# Substitutions in a minibinder against ribosomal protein uL4

The target is large ribosomal subunit protein uL4 from Onion yellows phytoplasma.

Target sequence: MPKINILNQQGDFVSEKVLATTVFDIKPNQQVLYDVVNAQRAAMRQGTHATKTRALVAGGGKKPWRQKGTGRARHGSIRSPLWRGGGVTFGPSPRDYSVKVNQKVRSLALKSALSLQAKNNQLVVVDNINLATHKTKDFQQMLQKLNITSKSLIVVTQMTEQLALASRNLSYITLETASHASVYQILNCKQLVLTAAAVNYFEEVLK

Starting binder sequence: DEDEVTEEDLREYRETKASEMAYIYLVDELGVDPDDEDLLAEKIEKILDGNYEKVAEKYPEYKEFFEYIASLRQ

This is the structural model for those sequences.
Amino acid sequence: MPKINILNQQGDFVSEKVLATTVFDIKPNQQVLYDVVNAQRAAMRQGTHATKTRALVAGGGKKPWRQKGTGRARHGSIRSPLWRGGGVTFGPSPRDYSVKVNQKVRSLALKSALSLQAKNNQLVVVDNINLATHKTKDFQQMLQKLNITSKSLIVVTQMTEQLALASRNLSYITLETASHASVYQILNCKQLVLTAAAVNYFEEVLK
Amino acid sequence: DEDEVTEEDLREYRETKASEMAYIYLVDELGVDPDDEDLLAEKIEKILDGNYEKVAEKYPEYKEFFEYIASLRQ
């Protein structure tokens, strides 16, 4: 049963939290991790049309290339009377299926990555990160009190100007919101730092 | 249960990602009009059928996706 200490910004113990086993204690799926990481690394170099592409492909069960690519759509299967009128489409539409598969694969990759970091004792949970100033020195003092000394991903639920400015000059720190943290980033850090709110976010959206 | 990722799910994921990358290459690198859906569909199908060398050179992370999808279409 995965348990973690919640610390405050001073590095003091606050409470113990039992992590959701379905998010932080699954058997990692290595093939899913590999596929998702490769897709994410390439996405970091994608141009301005990447957002349109994801919308078209993920929701585009009616796009000709999508249907031809499956082999079942080479003869216009989406618009075929047999496809609509013969009952052959009783399942979700091709668009809905592609979206559900993408979400399922990404969710399993995230759960696998979070579970690996928890199992490897690389997970640090802080009740809240709230800097009164934007000074990098103040942020570094907090990190030292938390024993955050290695390449780290820090995940919060809301980005503040103070935190963003304080962290920008620290090359070993990557700062992200929970909604934008990638599987690649989670796997590529030595210490994964989550606020308690970020833990709740992952447990809510991945459960 | 219904949350398990099956082999069919992985095939669908990989084809979707390969199709997305082929689209991006055609639009960003080759300048194909993103509103010309018939031309894009034709060129994407050729890439998925095995004409992916240039795309995989630009995006080497996708090389295995393209190889996998092309093997299924043989």
């Amino acid at each position: 049963m995965p348990k973690i200490n919640i610390l405050n910004q001073q590095g003091d113990f606050v409470s113990e939290k039992v992590l959701a086993t379905t998010v932080f204690d699954i058997k990692p799926n290595q093939q899913v991790l590999y596929d998702v990481v490769n897709a994410q690394r390439a996405a970091m170099r994608q141009g301005t049309h990447a957002t349109k592409t994801r919308a078209l492909v993920a929701g585009g069960g009616k796009k000709p290339w999508r249907q031809k690519g499956t082999g079942r759509a080479r003869h216009g299967s989406i618009r075929s009377p047999l496809w609509r009128g013969g009952g052959v489409t009783f399942g979700p539409s091709p668009r809905d299926y592609s979206v559900k598969v993408n979400q399922k694969v990404r969710s399993l990759a995230l759960k696998s990555a979070l579970s690996l970091q928890a199992k490897n004792n690389q997970l640090v949970v802080v009740d809240n990160i709230n800097l009164a100033t934007h000074k990098t020195k103040d942020f570094q003092q907090m990190l030292q009190k938390l024993n955050i000394t290695s390449k780290s991903l820090i995940v919060v639920t809301q980005m503040t100007e103070q935190l963003a400015l304080a962290s920008r000059n620290l090359s070993y720190i990557t700062l992200e919101t929970a909604s934008h943290a990638s599987v690649y980033q989670i796997l590529n850090c030595k210490q994964l730092v989550l606020t308690a709110a970020a833990v709740n976010y992952f447990e809510e959206v991945l459960k | 249960d219904e949350d398990e990722v099956t082999e069919e799910d992985l095939r669908e994921y990989r084809e979707t990602k390969a199709s997305e990358m082929a689209y991006i290459y055609l639009v960003d690198e080759l300048g194909v009009d993103p509103d010309d859906e018939d031309l894009l569909a034709e060129k994407i199908e050729k890439i998925l059928d095995g004409n992916y060398e240039k795309v995989a050179e630009k995006y080497p992370e996708y090389k295995e996706f393209f190889e996998y999808i092309a093997s299924l279409r043989q």

None of these binders has been made or tested, so every structure and binding effect here is a computed prediction.

## T16S, K17M and M21I

Together, T16S, K17M and M21I in the binder's first helix are predicted to improve binding slightly. Serine trades threonine's hydrogen bond to target S98 for one to N102. Methionine keeps lysine's contact with target A39, plausibly a better match for that nonpolar residue, while position 21 leaves target Q46 and only grazes R54. The pose shifts, and no substitution can be credited separately. All three are carried forward.

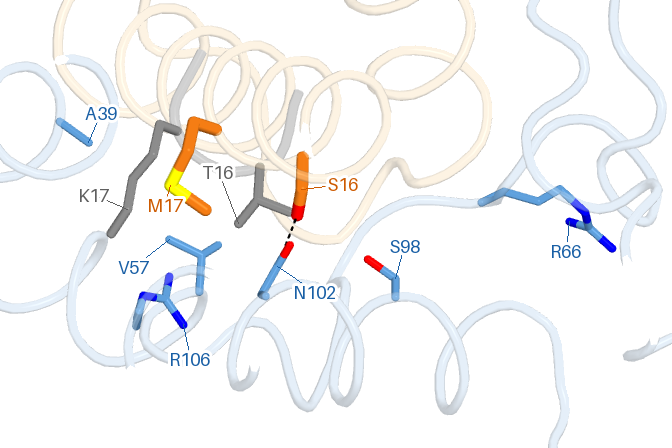
T16S and K17M near target A39, S98 and N102, with old side chains gray, new ones orange and target residues blue. Here and below, any dashes link polar atoms that lie close in one sampled model; the text goes by what most predictions agree on, which may be fewer bonds.

## E4D, E8Y and E20Y

Predicted binding is about unchanged with E4D, E8Y and E20Y. Binder Y20 settles against target L56, V57, K63 and W65 and hydrogen-bonds to the backbone of G60 and G61. Binder Y8 reaches target L82, and position 4 keeps its backbone hydrogen bond to target K104. The added contacts bring no clear benefit, so the variant is dropped.

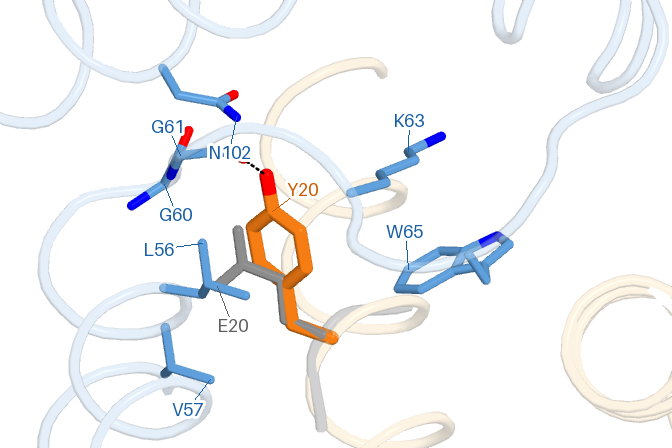
E20Y with target L56, V57, G60, G61, K63 and W65.

## D9E, R11K and I24D

The D9E, R11K and I24D variant is a poorer predicted binder. Position 9 keeps its salt bridge to target K104, and position 11 has little contact to lose. The larger change is at binder position 24, which gives up target T53, R54 and V57 for W65 and a salt bridge to R66 in a shifted pose. Exchanging nonpolar packing for a charge may be the cost.

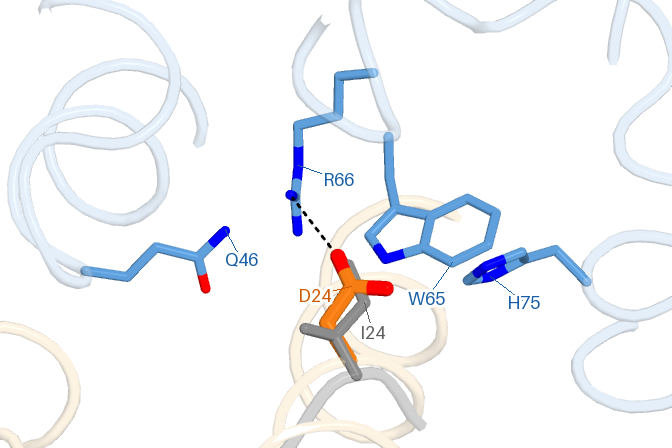
I24D with target W65 and R66, the old binder overlaid on the new pose.

## Y13F, Y23W and D38E

With Y13F, Y23W and D38E, the design is expected to be a far weaker binder. It cannot be placed reliably, so only the old contacts offer clues. Binder Y13 lies against target D35, V36, N102 and V105; binder Y23 meets target T53, V57, P64 and W65; and binder D38 pairs with target R66. Any of the three substitutions could be responsible.

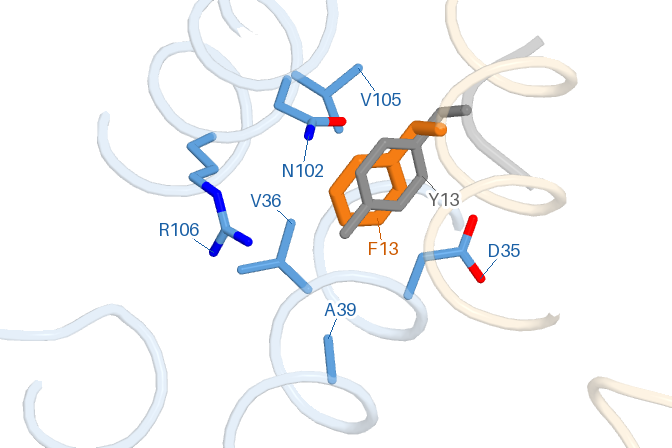
Y13F with target D35, V36, N102 and V105.

## Y23W

Alone, Y23W makes little difference to predicted binding and is not kept. Tryptophan covers the same target residues as tyrosine (T53, V57, P64 and W65), suggesting that either ring fits. The preceding loss therefore probably involves Y13F, D38E or the combination.

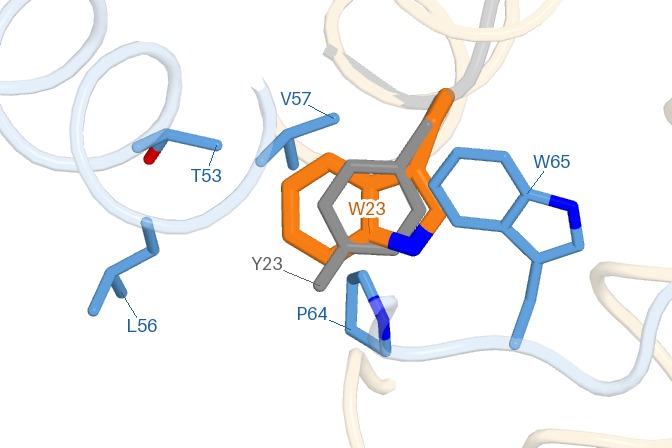
Y23W beside target T53, V57, P64 and W65.

## R11Q, E15R and Y23W

Combining R11Q, E15R and Y23W gives a comparable predicted binder to the best design so far. The pose moves, taking binder W23 to target R74 through S77, S80 and L82. Position 15 switches its hydrogen bond from target H75 to S98, and binder Q11 has no lasting partner. Tryptophan changing sites at no net cost suggests that it is loosely anchored.

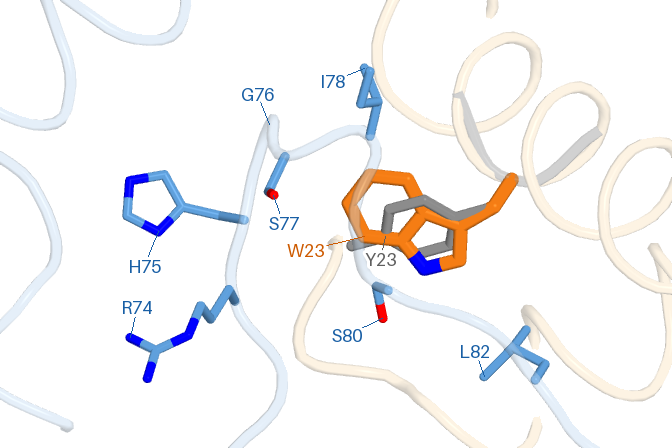
Y23W with target R74, H75, S80 and L82, the old binder overlaid on the new pose.

## E12I

E12I, in the first helix, is predicted to improve binding. Isoleucine keeps glutamate's contacts with target Y97, S98 and V101 but loses the hydrogen bond to S98. The aromatic ring and valine probably prefer a nonpolar neighbor, since partly burying a carboxylate means stripping away its water. I12 is carried forward.

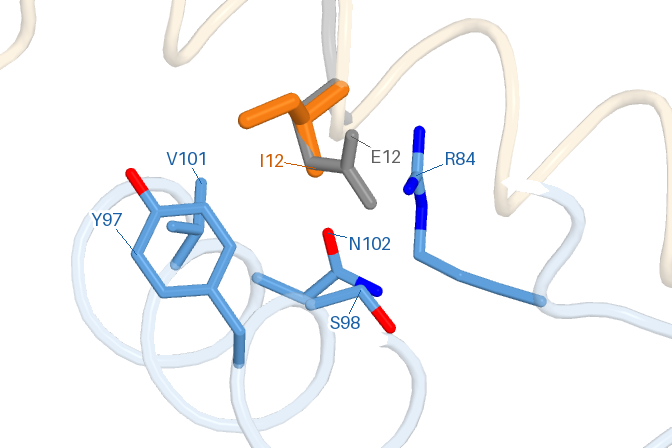
E12I with target Y97, S98 and V101, the old binder overlaid on the new pose.

## Y13I, Y23W, I24L and D38E

The set Y13I, Y23W, I24L and D38E is predicted to impair binding severely, and no dependable complex emerges. It removes the binder's Y13 ring from target D35, V36, N102, V105 and R106 and reshapes both side chains facing target T53 and V57. Like the earlier large loss, it alters binder positions 13 and 38 together, leaving their effects entangled.

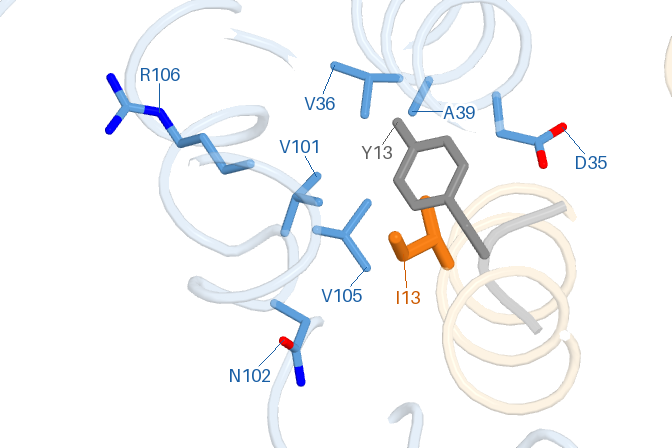
Y13I with target D35, V36, N102, V105 and R106.

## R11E, Y23W and Y62I

R11E, Y23W and Y62I leave predicted binding much as it is. In a shifted pose, binder W23 meets target L56 and K62 through P64, while position 11 stays marginal. In the fourth helix, binder I62 cannot make tyrosine's hydrogen bond to the target A39 backbone and rests against A42 and R45. That bond looks dispensable, but the variant is not adopted.

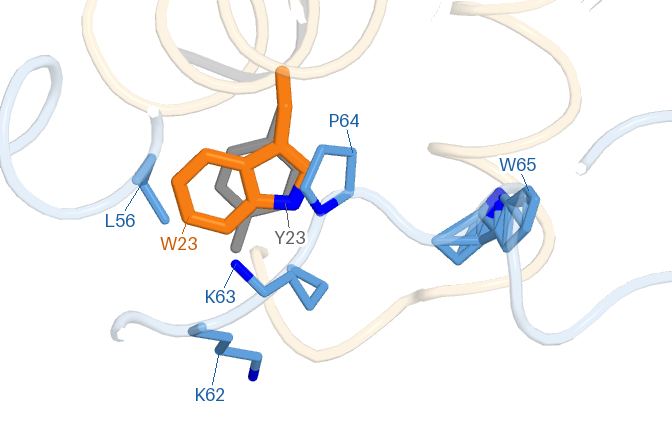
Y23W with target L56, K62, K63 and P64, the old binder overlaid on the new pose.

## Y23I, D35W and E64T

The binder carrying Y23I, D35W and E64T is expected to be about as strong as the best design so far. As the pose shifts, binder I23 meets target V57, W83 and G86, and the new loop tryptophan reaches target L56, K63 and P64. Position 64 loses its hydrogen bond to target Y34. Gains and losses may cancel.

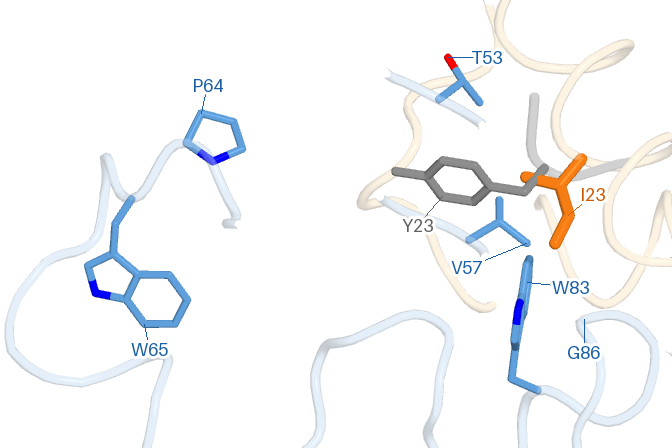
Y23I with target V57, W83 and G86.

## Y23W with I12 in place

On the design containing I12, Y23W is again neutral for predicted binding. The larger ring keeps target T53 and W65 and exchanges V57 for P64 as the pose shifts. Extra aromatic surface here seems insufficient by itself, and tyrosine stays.

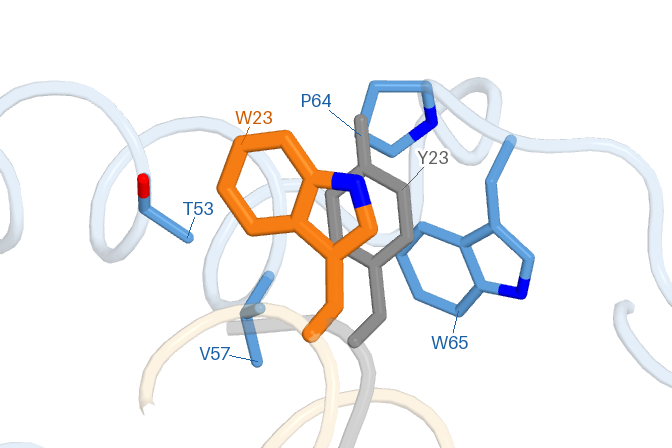
Y23W against target T53, V57, P64 and W65.

## R11Q, I12E, Y13F and S16Y

A much poorer predicted binder results from R11Q, I12E, Y13F and S16Y. Binder F13 keeps all of tyrosine's neighbors, and positions 11 and 12 gain hydrogen bonds, so the contacts do not readily explain the size of the loss. Likely contributors are the charge returning beside target Y97 and V101, and a bulky ring replacing serine's hydrogen bond to target N102. The missing hydroxyl at binder position 13 may also matter.

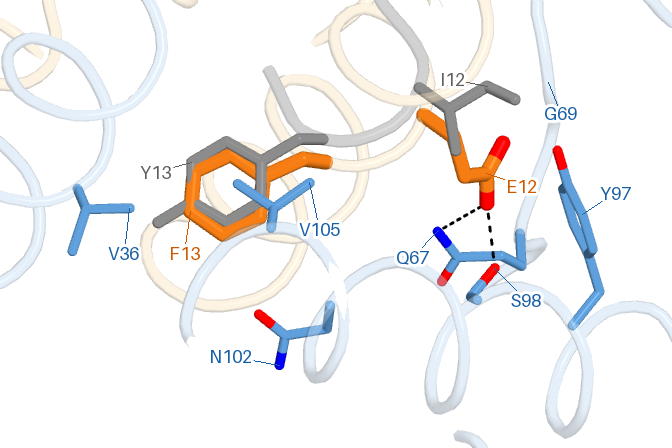
Y13F and I12E with target V36, Q67, Y97, S98 and N102.

## D35E, E37Q, E42Y and Y59D

No real change in binding is predicted for binder substitutions D35E, E37Q, E42Y and Y59D. Positions 35 and 42 remain off the interface, and position 37 loosens its hold on target W65 and R66. Binder D59 leaves target Q46 for a salt bridge with R45, which may compensate. None is retained.

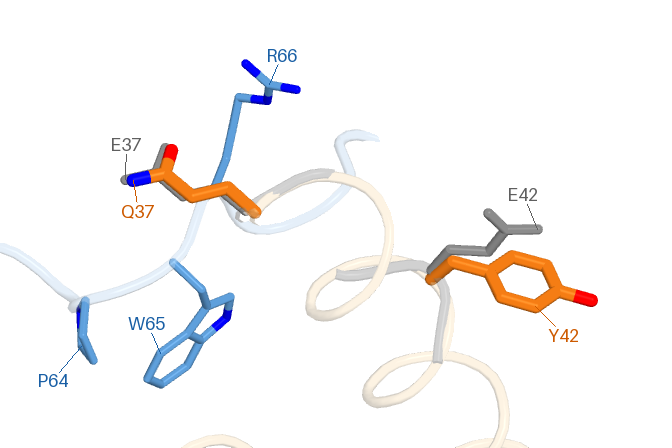
E37Q and E42Y with target P64, W65 and R66, the old binder overlaid on the new pose.

## I12E, Y23W, I24L and A41E

Introducing I12E, Y23W, I24L and A41E is predicted to impair binding. Position 12 loses target Y97 and S98, and leucine at 24 holds only target T53, releasing R54 and V57. Binder W23 stays on target W65, and binder E41 gains contacts with target W65 and Q67. Undoing E12I is the likeliest cause, given its benefit in isolation.

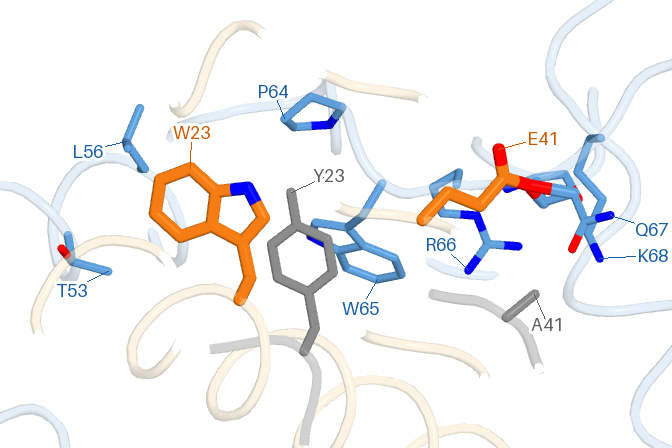
Y23W and A41E with target T53, P64, W65 and Q67.

## E20W, I21D, I44M and E45Y

The variant with E20W, I21D, I44M and E45Y is expected to be a much weaker binder. Binder W20 gains target L56, W65 and G86, and binder D21 engages target Q46, while the second-helix substitutions make little or no contact. However, the pose shifts, separating binder V5 from target V32 and V105, and binder I12 from target Y97. The new contacts may come at the expense of more useful hydrophobic ones.

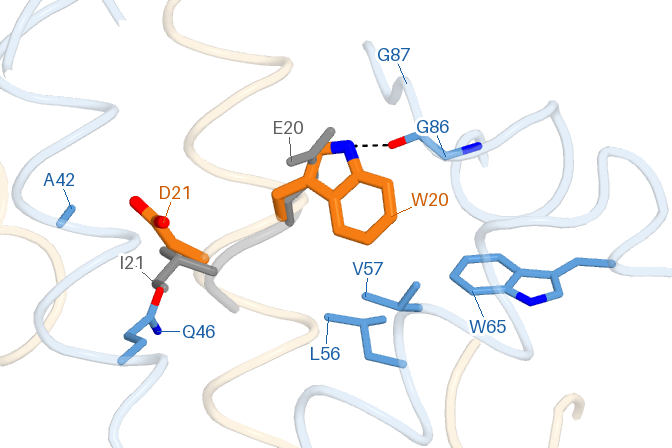
E20W and I21D with target Q46, L56, W65 and G86.

## Y13L

Y13L by itself yields a poorer predicted binder. Tyrosine spans two target helices, touching D35 and V36 on one and N102, V105 and R106 on the other. Leucine meets target D35, A39 and V101 in a different pose. A smaller, branched side chain probably cannot fill this site as tyrosine does.

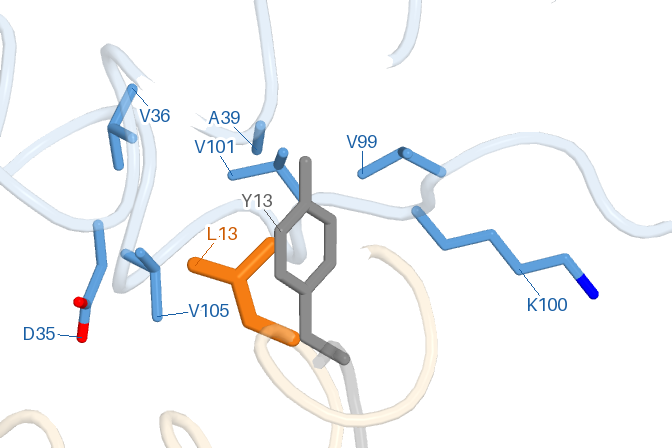
Y13L with target D35, V36, A39, V101 and V105.

## I12E, E15R, S16F and Y23W

I12E, E15R, S16F and Y23W are expected to make a weaker binder. Glutamate returns beside target Y97 and V101, and phenylalanine cannot supply serine's hydrogen bond to target N102. Binder R15 gains hydrogen bonds but approaches the like charge of target R72, while binder W23 moves to target H75 and S80. The loss fits a nonpolar preference at position 12, though the other substitutions may contribute.

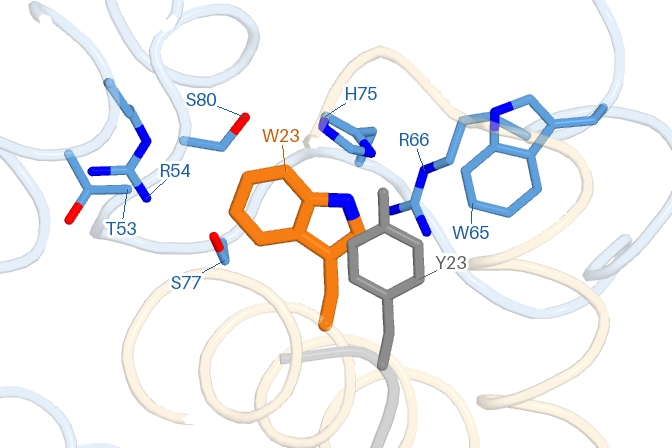
Y23W with target T53, W65, H75 and S80.

## E4W, Y23W, Y62I and I69V

The combination of E4W, Y23W, Y62I and I69V is a better predicted binder, and all four are carried forward. Their own contacts do not explain why. Binder W4 keeps the backbone hydrogen bond to target K104, position 23 retains only target W65, position 62 only target A39, and position 69 stays off the interface.

The benefit may lie in the shifted pose, which brings binder Y13 onto target A39 and binder I21 and Y59 onto target A42. No single substitution can claim it.

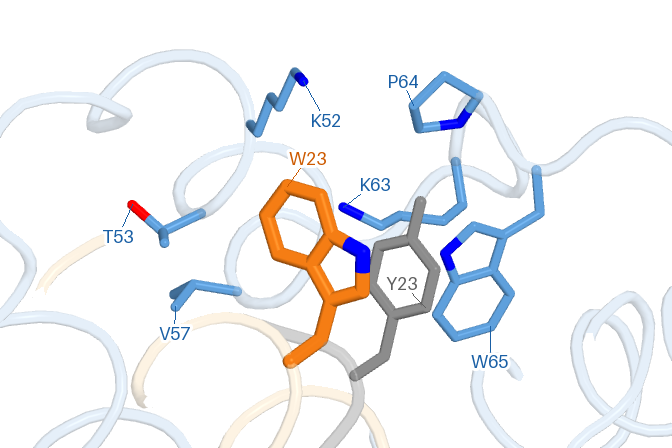
Y23W near target T53, V57, P64 and W65.

## D38E

D38E, in the second helix, is predicted to impair binding. Aspartate has no lasting target contact, whereas the longer glutamate reaches target K68 and A73 and hydrogen-bonds to the K68 backbone. The pose shifts, and binder Y59 and E61 lose their packing against target A42 and N38, respectively. The extra reach may draw the binder out of a better arrangement, and D38 stays.

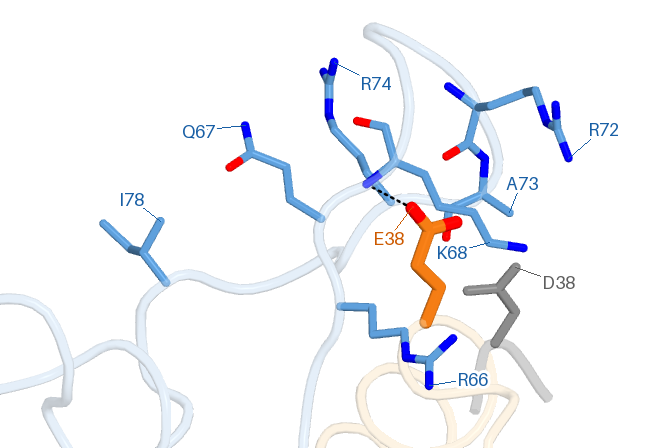
D38E with target K68 and A73.

## The final design and what the target favors

The best design overall carries E4W, E12I, T16S, K17M, M21I, Y23W, Y62I and I69V. It is expected to be a far stronger binder than the starting design, and its interface is modelled with confidence.

Final binder sequence: DEDWVTEEDLRIYRESMASEIAWIYLVDELGVDPDDEDLLAEKIEKILDGNYEKVAEKYPEIKEFFEYVASLRQ

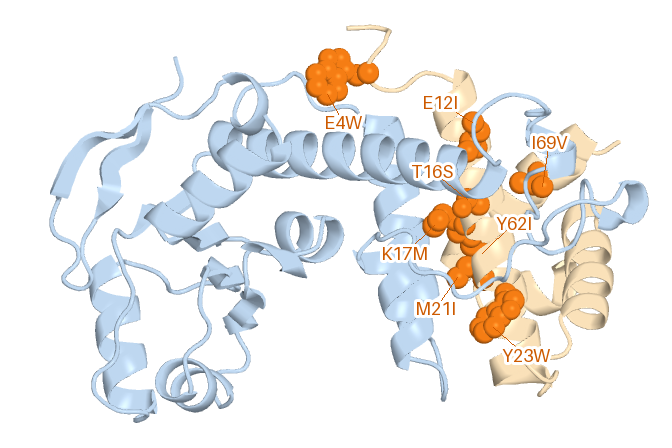
The final complex, with the target pale blue, the binder pale orange and side chains that differ from the start as orange spheres.

The predictions favor a first helix anchored by nonpolar and aromatic side chains. The clearest preferences are isoleucine over glutamate at binder position 12, against target Y97 and V101, and tyrosine over leucine at 13, between the target helices bearing V36 and V105. Binder V5, M17 and I21 extend this packing, and the small S16 hydrogen-bonds to target N102. Isoleucine also seems preferable at binder position 24, although the evidence at 16, 17, 21 and 24 comes only from combined substitutions.

Around that core, the final model pairs complementary charges: binder D9 with target K104, binder R14 with target D35, binder E37 with target R66, and binder E61 with target R41 and R45. Binder position 23, near target W65, accepts either tyrosine or tryptophan.

The predictions argue against restoring glutamate at binder position 12, replacing Y13, lengthening D38 and, less certainly, placing a large ring at 16. Extra contacts with the target loop around W65 bring no reliable gain, so the favored course is to preserve the packing against the target's helices.